# Reading a nanobody interface, one edit at a time

The target is an RNase H type-1 domain-containing protein from the sugar maple, Acer saccharum; the sequence shown may be one domain of it. RNase H enzymes cut the RNA strand of RNA-DNA hybrids.

Target sequence: MEDEQASEFQWKLHVDGSSNTHGSGAGIVITTPEGDAVECAMRFDFKATNNQAEYEALLAGLRVCIALGADELEIYSDSQVVVNQVLDEYQAREEHTIAYLDIAKRLLRKFKMYKIR

The binder is a nanobody, a single antibody domain that makes contact mainly through three loops, CDR1 to CDR3.

Starting nanobody: QVQLVESGGGLVQPGGSLRLSCAASGFTLKDDLTGWFRQDPGKEREFVAALIGHYDVPAYADSVKGRFTISRDNAKNTLYLQMNNPKPEDTAVYYCARIDVDIDDERKRALFYWGQGTQVTVSS

Predicted complex (target, then binder):
């Protein structure tokens, strides 16, 4: 395994909720233990808030990671708000954000280990 | 009751094209994570492409990006895989899948529903 000594975690998920080269959307890159990438580009038919875009990217990425069989996942998000809410360092106060966070935590419990930053 | 039926496999020449279809019943494709996997004999199934939920967000394995396109026809509840410029290494049995990752069972990460598979052979 080419990546087994290069990373603390075998799987990596990068989410980016603002892709300006192709309009409003989000990008997701999943890196497998073999070093292969699974790429996903989200385009919204509506104007998403930055918070919505970041959470939608995170949830989509987590779902794909679970489907691929990822056990130990390091997650990189461009949104410090999302990161800190997942880490329980910021409170989610709005109903839609609480719902996103609840789903995210439910999905995260399916991994043996995860780290988000 | 959940049923996935693949069709459209066959022999294709390198540089040609082939379109796989997956007719789904017992669930609505747009509500779930659905996609294509492929398998060589004696190996585990390999991810090819998926559509992520209601936003129609496509995800692709790096090996097929730019050559394969996943799409869905909601009226027919049918998932497609357009295979352009196929290579001999794309030869495999292709499976359509519904993947329920939202199940509330901490012992299971996901519940997979598989079709029967369709053979794609890329000749030289």
């Amino acid at each position: 395994m080419e990546d087994e000594q290069a990373s603390e975690f075998q799987w990596k998920l990068h989410v980016d909720g603002s892709s300006n080269t192709h309009g409003s959307g989000a990008g997701i890159v999943i890196t497998t233990p073999e070093g292969d990438a699974v790429e996903c580009a989200m385009r919204f038919d509506f104007k998403a808030t930055n918070n919505q875009a970041e959470y939608e990217a995170l949830l989509a990425g987590l779902r794909v990671c679970i489907a691929l069989g990822a056990d130990e996942l390091e997650i990189y998000s461009d949104s410090q708000v999302v990161v800190n809410q997942v880490l329980d360092e910021y409170q989610a106060r709005e109903e839609h954000t609480i719902a996103y966070l609840d789903i995210a935590k439910r999905l995260l419990r399916k991994f043996k280990m995860y780290k988000i930053r | 009751q959940v049923q996935l039926v693949e069709s459209g496999g066959g022999l294709v020449q390198p540089g040609g094209s082939l379109r796989l279809s997956c007719a789904a019943s017992g669930f609505t494709l747009k509500d779930d994570l659905t996609g294509w996997f492929r398998q060589d004999p004696g190996k585990e199934r390999e991810f090819v492409a998926a559509l992520i939920g209601h936003y129609d967000v496509p995800a692709y394995a790096d090996s097929v990006k730019g050559r394969f396109t996943i799409s869905r026809d909601n009226a027919k509840n049918t998932l497609y895989l357009q295979m352009n410029n196929p290579k001999p290494e794309d030869t495999a049995v292709y499976y359509c899948a519904r993947i329920d990752v939202d199940i509330d069972d901490e012992r299971k990460r996901a519940l997979f529903y598989w079709g029967q598979g369709t053979q794609v052979t890329v000749s030289s």

Residues are numbered sequentially along each chain as shown, not by an antibody scheme. Every structure and every verdict on binding here was computed, and nothing was measured.

The site combines a strand (A37 to R43), a helix (E56 to L68), the loop after it (G69 to D71) and part of a second helix (R106 to K110). Greasy residues such as V38, M42, V64 and A67 sit among charged ones: E39, E56 and D71 are acidic, while R63, R106 and K110 are basic. At the start, the binder's CDR2 lay along the strand and first helix, and its CDR3 reached the loop and second helix.

Each step below changed the best design so far, called the incumbent.

## Step 1: Y55H, V57L, R109Q, A110M

In CDR2, Y55 lay against target F44, F46 and E56, with a hydrogen bond to E56, and V57 covered target C40 and M42. In CDR3, the binder's R109 formed a salt bridge with target D71 and hydrogen bonds with the backbone of A70 and K110. Its neighbor A110 only brushed target I66.

Together the four edits were predicted to impair binding severely, so the incumbent stayed. The model found no reliable placement for the variant, leaving no new contacts to read. One plausible factor is that glutamine, being uncharged, could not replace arginine's salt bridge with D71.

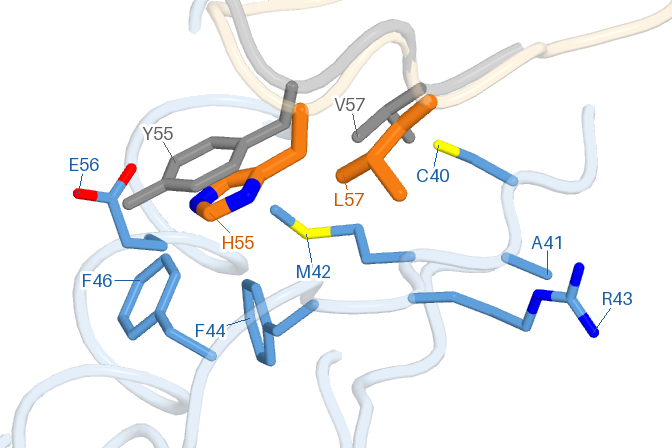
Close-up of Y55H and V57L, with the variant laid onto the earlier design's pose, near target C40, M42, F44, F46 and E56; old side chains are gray, new ones orange and target residues blue. Dashes in these pictures mark polar contacts in a single prediction; a bond that most other predictions lack is treated as absent in the text.

## Step 2: Y55N, A59Y

Y55 had the same contacts as before. A59, near the end of CDR2, sat close to target V38, E39 and C40 without burying much against them.

This pair, too, was predicted to be severely damaging, and the incumbent was kept. Again the variant had no dependable pose. Tyrosine is far larger than alanine and may not have fitted so close to the strand, though Y55N could equally have been at fault.

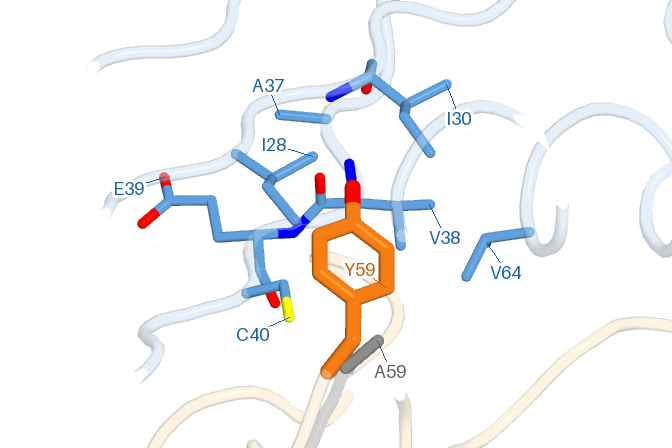
Close-up of A59Y, with the variant laid onto the earlier design's pose, near target V38, E39, C40 and V64.

## Step 3: K108W, R109W

These CDR3 neighbors both met the second helix. K108 made a backbone hydrogen bond to target K110, while the binder's R109 held D71 and the backbone of A70 and K110.

The double tryptophan variant was predicted to bind much more weakly, and the incumbent remained. Its position on the target could not be modelled with confidence. Tryptophan carries no charge, so the salt bridge with D71 was probably one loss.

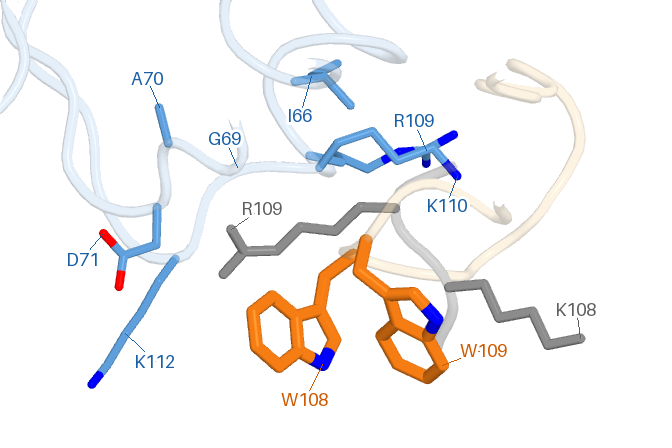
Close-up of K108W and R109W near target I66, A70, D71, R109 and K110.

## Step 4: D105T, F112H

D105 lay near target K110 with little real contact. F112, at the end of CDR3, rested on target A67.

The pair was predicted to be tolerated, with binding about unchanged, and the incumbent was not replaced. T105 gained a backbone hydrogen bond to K110, and the H112 side chain bonded to the backbone of A67. Meanwhile the binder's R109 lost its links to A70, D71 and K110. Gains and losses may simply have offset each other.

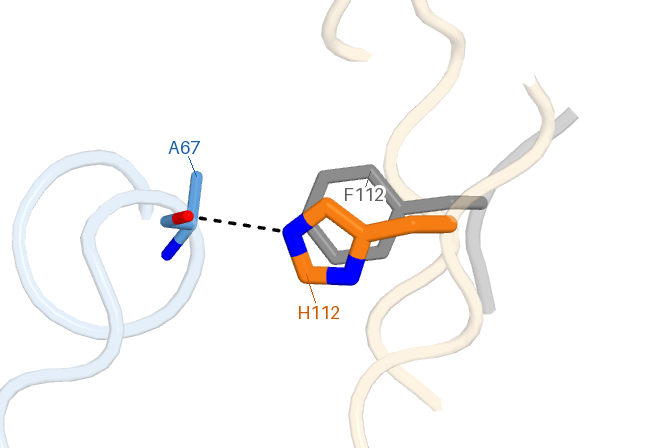
Close-up of F112H near target A67.

## Step 5: L33F, H54K

L33, in CDR1, packed against target R63. H54, in CDR2, had no lasting contact with the target.

This variant was predicted to bind more tightly and became the incumbent. F33 now covered R63, V64 and A67, whereas K54 still touched nothing steadily. Y55 lost its hydrogen bond to E56. The larger aromatic ring probably helped by covering more of the helix, but H54K was never tested apart from it.

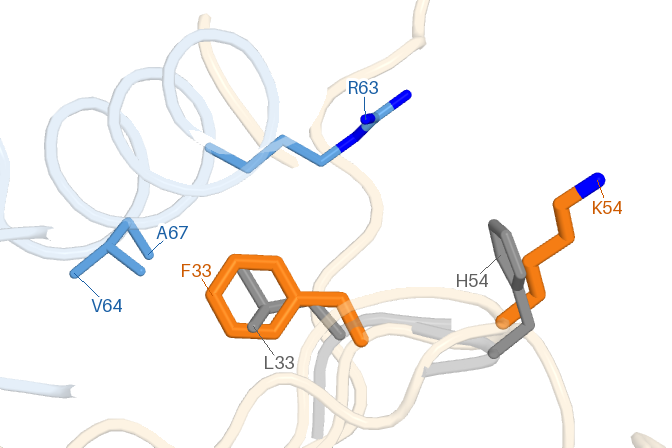
Close-up of L33F and H54K near target R63, V64 and A67.

## Step 6: F33Y, A59F

F33 covered target R63, V64 and A67, and A59 still sat lightly beside the strand and V64.

The pair was predicted to impair binding severely, and the incumbent held. F59 did pack on V38, C40 and V64, but Y33 no longer reached A67, and the binder's I52 lost A60 and R63. The binder's D62 also moved near target D36, a like charge. The bulk added at 59 may have pushed neighboring contacts out of place.

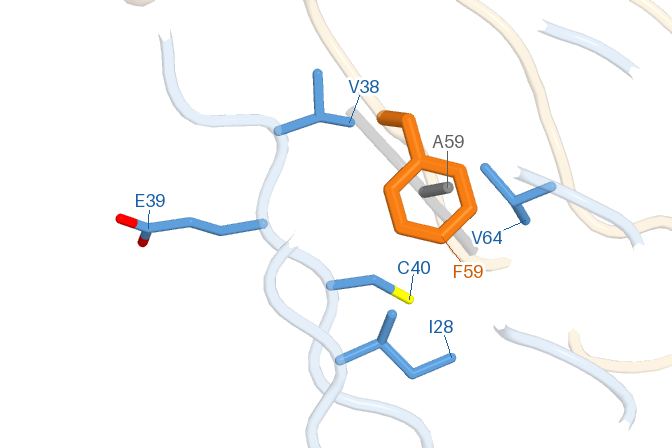
Close-up of A59F near target V38, E39, C40 and V64.

## Step 7: V57I, I99T

V57 packed on target M42 and A60. I99, in CDR3, packed on target A67.

The outcome was a plain loss: the variant was predicted to bind more weakly, and the incumbent stayed. The whole binder shifted. I57 reached M42, F44, F46 and E56, and T99 kept A67, but V101 came away from R63 and I66. Threonine is more polar than isoleucine and may have anchored CDR3 less well; the two edits cannot be separated.

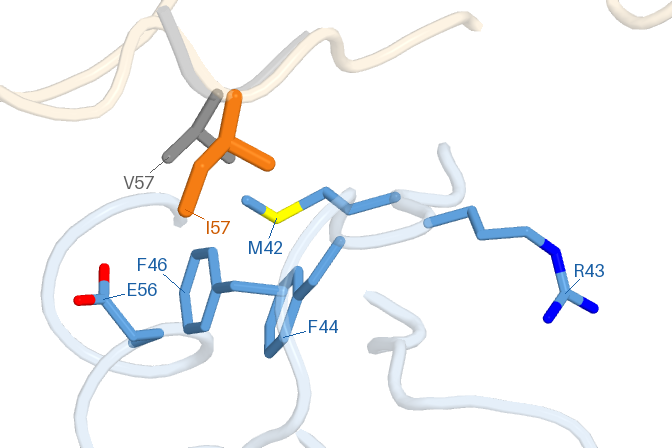
Close-up of V57I, with the old binder laid onto the new pose, near target M42, F44, F46 and E56.

## Step 8: F33Q, D102E

F33 kept its broad contact with R63, V64 and A67. D102, in CDR3, formed a salt bridge with target R63.

Binding was predicted to be severely impaired, and the incumbent was retained. No trustworthy pose emerged. Glutamate keeps aspartate's negative charge, so the likelier problem was polar glutamine replacing a greasy aromatic ring.

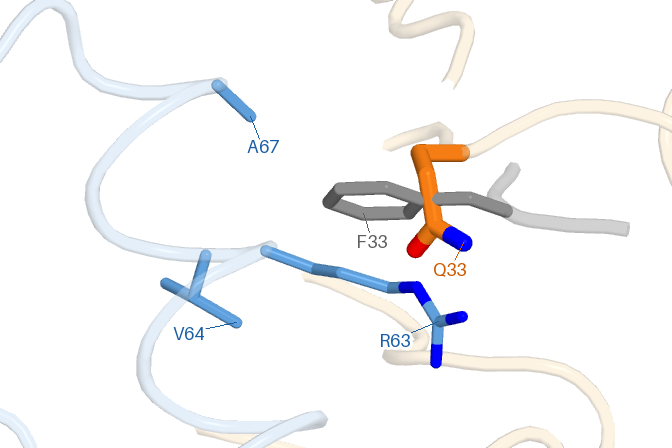
Close-up of F33Q near target R63, V64 and A67.

## Step 9: I52Q, D56F, A59V, R109Y

I52 packed on target A60, R63 and V64. D56 had no steady contact, and A59 lay loosely by the strand. The binder's R109 packed on D71 and hydrogen-bonded with the backbone of A70 and K110.

The set was predicted to be highly damaging, and the incumbent was unchanged. The variant could not be placed convincingly. With four edits at once the cause is open, though polar glutamine was a poor match for the greasy surface under I52.

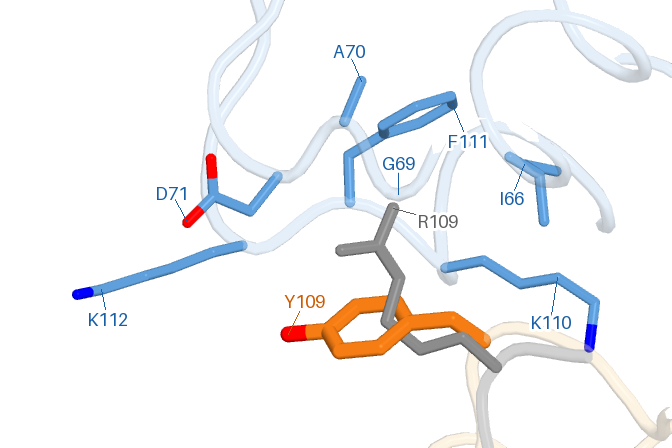
Close-up of R109Y near target I66, A70, D71 and K110.

## Step 10: Y55W, D56F, V101N, R109G

Y55 packed on target F44, F46 and E56, V101 on target R63 and I66, and the binder's R109 on D71. D56 remained without steady contact.

This variant was predicted to bind far more weakly, so the incumbent stayed. W55 added M42 to its contacts and N101 kept its own, but F56 found none. G109 merely came near I66 and K110, and D102 lost its salt bridge with R63. Glycine has no side chain with which to replace arginine's contacts, which may account for part of the loss.

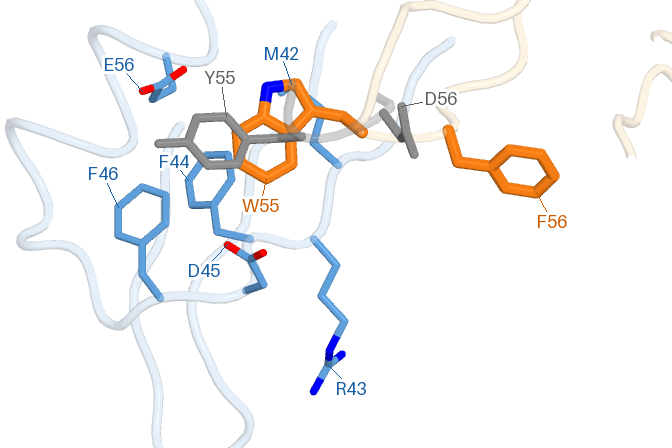
Close-up of Y55W and D56F near target M42, F44, F46 and E56.

## Step 11: D56G, A59S, I99V, D102N

D56 and A59 still contributed little direct contact. I99 packed on target A67, and D102 held its salt bridge with R63.

The four edits were predicted to impair binding severely, and the incumbent remained. Once more, no pose could be relied on. Asparagine has no charge and cannot form a salt bridge with R63, a likely but unisolated part of the trouble.

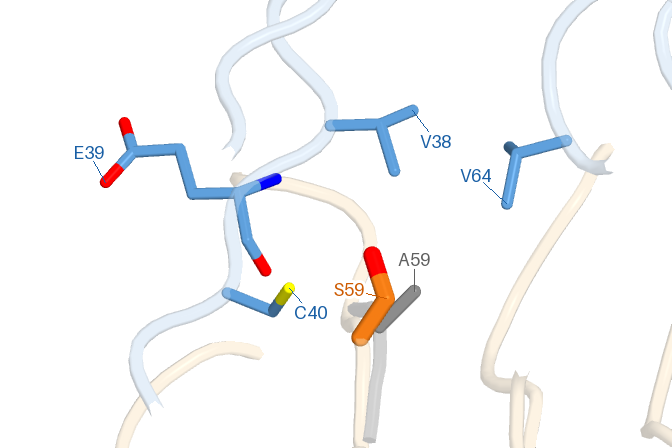
Close-up of A59S, with the variant laid onto the earlier design's pose, near target V38, E39, C40 and V64.

## Step 12: P58E, D102E

P58, in CDR2, sat near target E39 and C40 without firm contact. D102 paired with target R63.

The pair was predicted to improve binding, and this design became the incumbent. E58 formed a backbone-to-backbone hydrogen bond with A41. E102 made salt bridges with both R63 and R106 and packed on L107. Glutamate's extra length probably helped it serve two arginines, though the share owed to each edit is unknown.

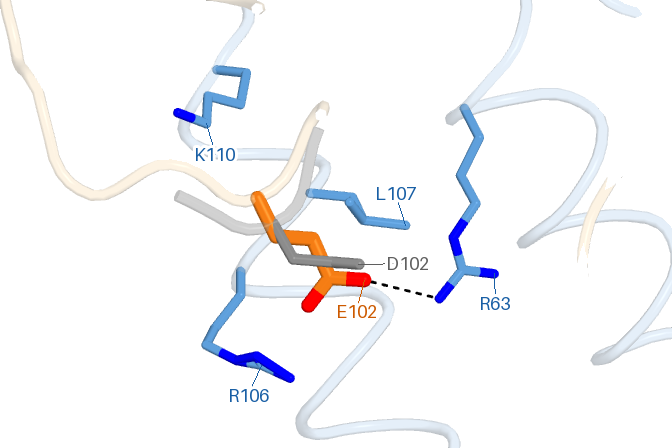
Close-up of D102E near target R63, R106, L107 and K110.

## Step 13: I52L, V57A

I52 packed on target R63 and V64, and V57 on target M42 and A60.

The variant was predicted to bind more weakly, and the incumbent stayed. L52 kept both its contacts, while A57 kept M42 but lost A60. Alanine's smaller side chain may explain that lost contact, but the contacts alone hardly settle the result.

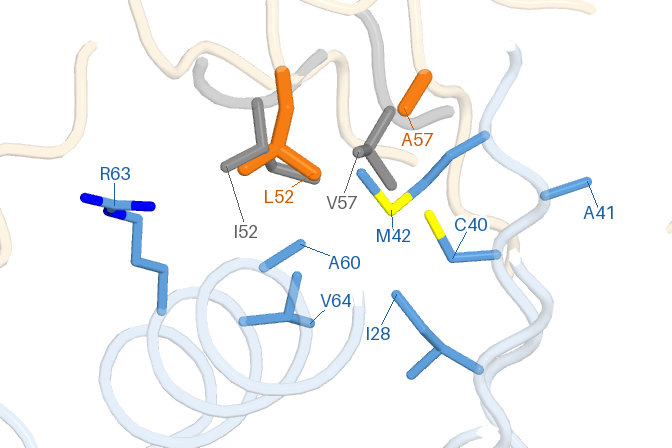
Close-up of I52L and V57A near target M42, A60, R63 and V64.

## Step 14: I52L, Y55V, V57A, I103T

The previous two edits returned with two more. Y55 packed on target F44, F46 and E56 and hydrogen-bonded to target Q52. I103, in CDR3, made a backbone hydrogen bond to target K110.

This set was predicted to be advantageous and became the incumbent. L52 packed on A60 and V64, while V55 and A57 both packed on M42. T103 kept its backbone bond, and D56 gained backbone-to-backbone hydrogen bonding with R43. The smaller side chain at 55 may have let CDR2 settle closer to the strand. Since I52L and V57A had fared worse without them, Y55V, I103T or both were needed for the gain.

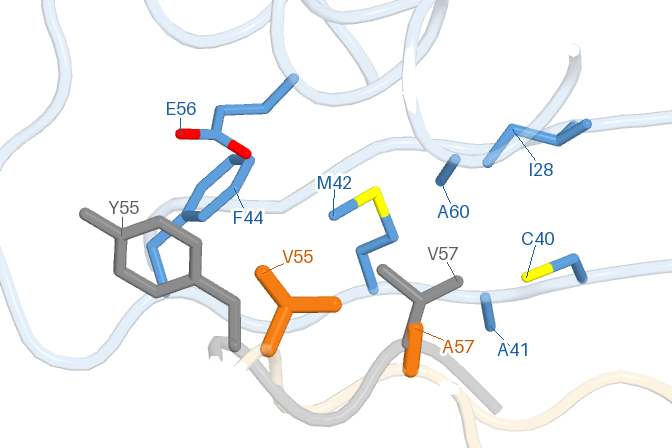
Close-up of Y55V and V57A near target M42, F44, E56 and A60.

## Step 15: V101Y, E102A

V101 packed on target R63, I66 and A67. E102 bridged R63 and R106 and lay against L107.

The pair was predicted to weaken binding, and the incumbent stood. Y101 gained a side-chain hydrogen bond to the backbone of R63, but A102 touched nothing steadily, and T103 lost its bond to K110. Alanine cannot replace glutamate's charge between two arginines, the likeliest reason for the loss.

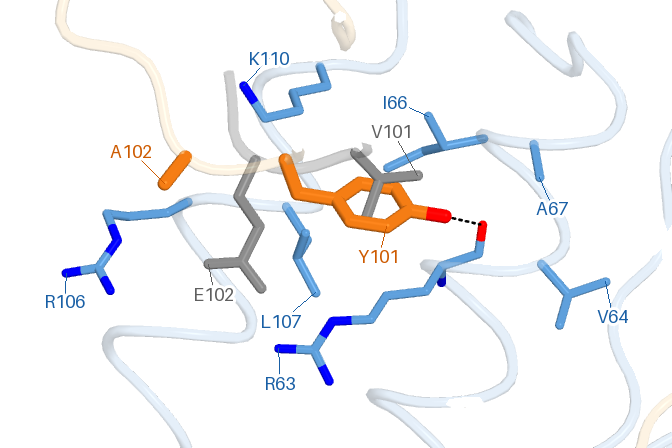
Close-up of V101Y and E102A near target R63, I66, R106 and L107.

## The design that came out best

The step 14 design finished as the overall best, predicted to bind far more tightly than the start. It carries L33F, I52L, H54K, Y55V, V57A, P58E, D102E and I103T.

Final nanobody: QVQLVESGGGLVQPGGSLRLSCAASGFTLKDDFTGWFRQDPGKEREFVAALLGKVDAEAYADSVKGRFTISRDNAKNTLYLQMNNPKPEDTAVYYCARIDVETDDERKRALFYWGQGTQVTVSS

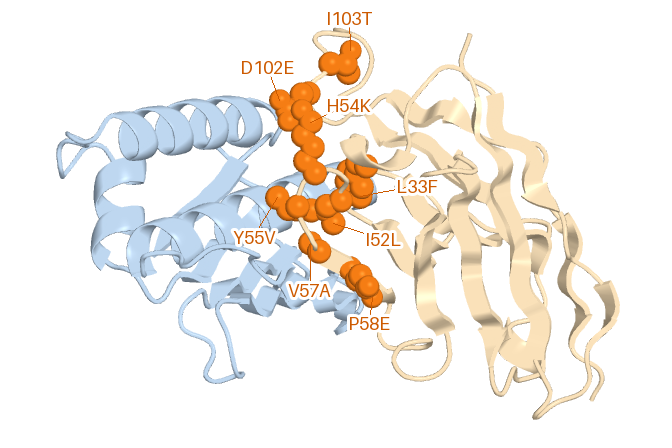
The whole final complex, with the target pale blue, the binder pale orange, and side chains that differ from the start shown as orange spheres.

## What this target wants from a binder

The predictions favor a greasy aromatic at binder position 33, over target R63, V64 and A67. Phenylalanine came with a gain, while tyrosine and glutamine appeared only in losing sets. Position 52 favors a greasy side chain, either isoleucine or leucine, against A60 and V64.

Along the strand, compact residues look best. Valine at 55 and alanine at 57 belonged to the best design, although alanine at 57 also appeared in a losing pair. Position 59 is best left as alanine: tyrosine, phenylalanine, valine and serine all came in sets predicted to be far worse. Backbone pairing with the strand, from binder residues 56, 58, 60 and 62, is worth preserving.

Charge should be matched. An acid at 102 suits target R63 and R106, with glutamate reaching both; asparagine and alanine there accompanied losses. Arginine at 109 suits D71 and the nearby loop backbone, and all four replacements tried fell in sets predicted to be far worse. The binder's K65, never varied, forms a salt bridge with target E39.

In the rest of CDR3, the predictions favor keeping isoleucine at 99 and valine at 101, while 112 seems more forgiving. What to avoid is bulk beside the strand, polar groups over the greasy helix face, and loss of charge at 102 or 109. Most edits were tested in company, so these are leanings, not proofs.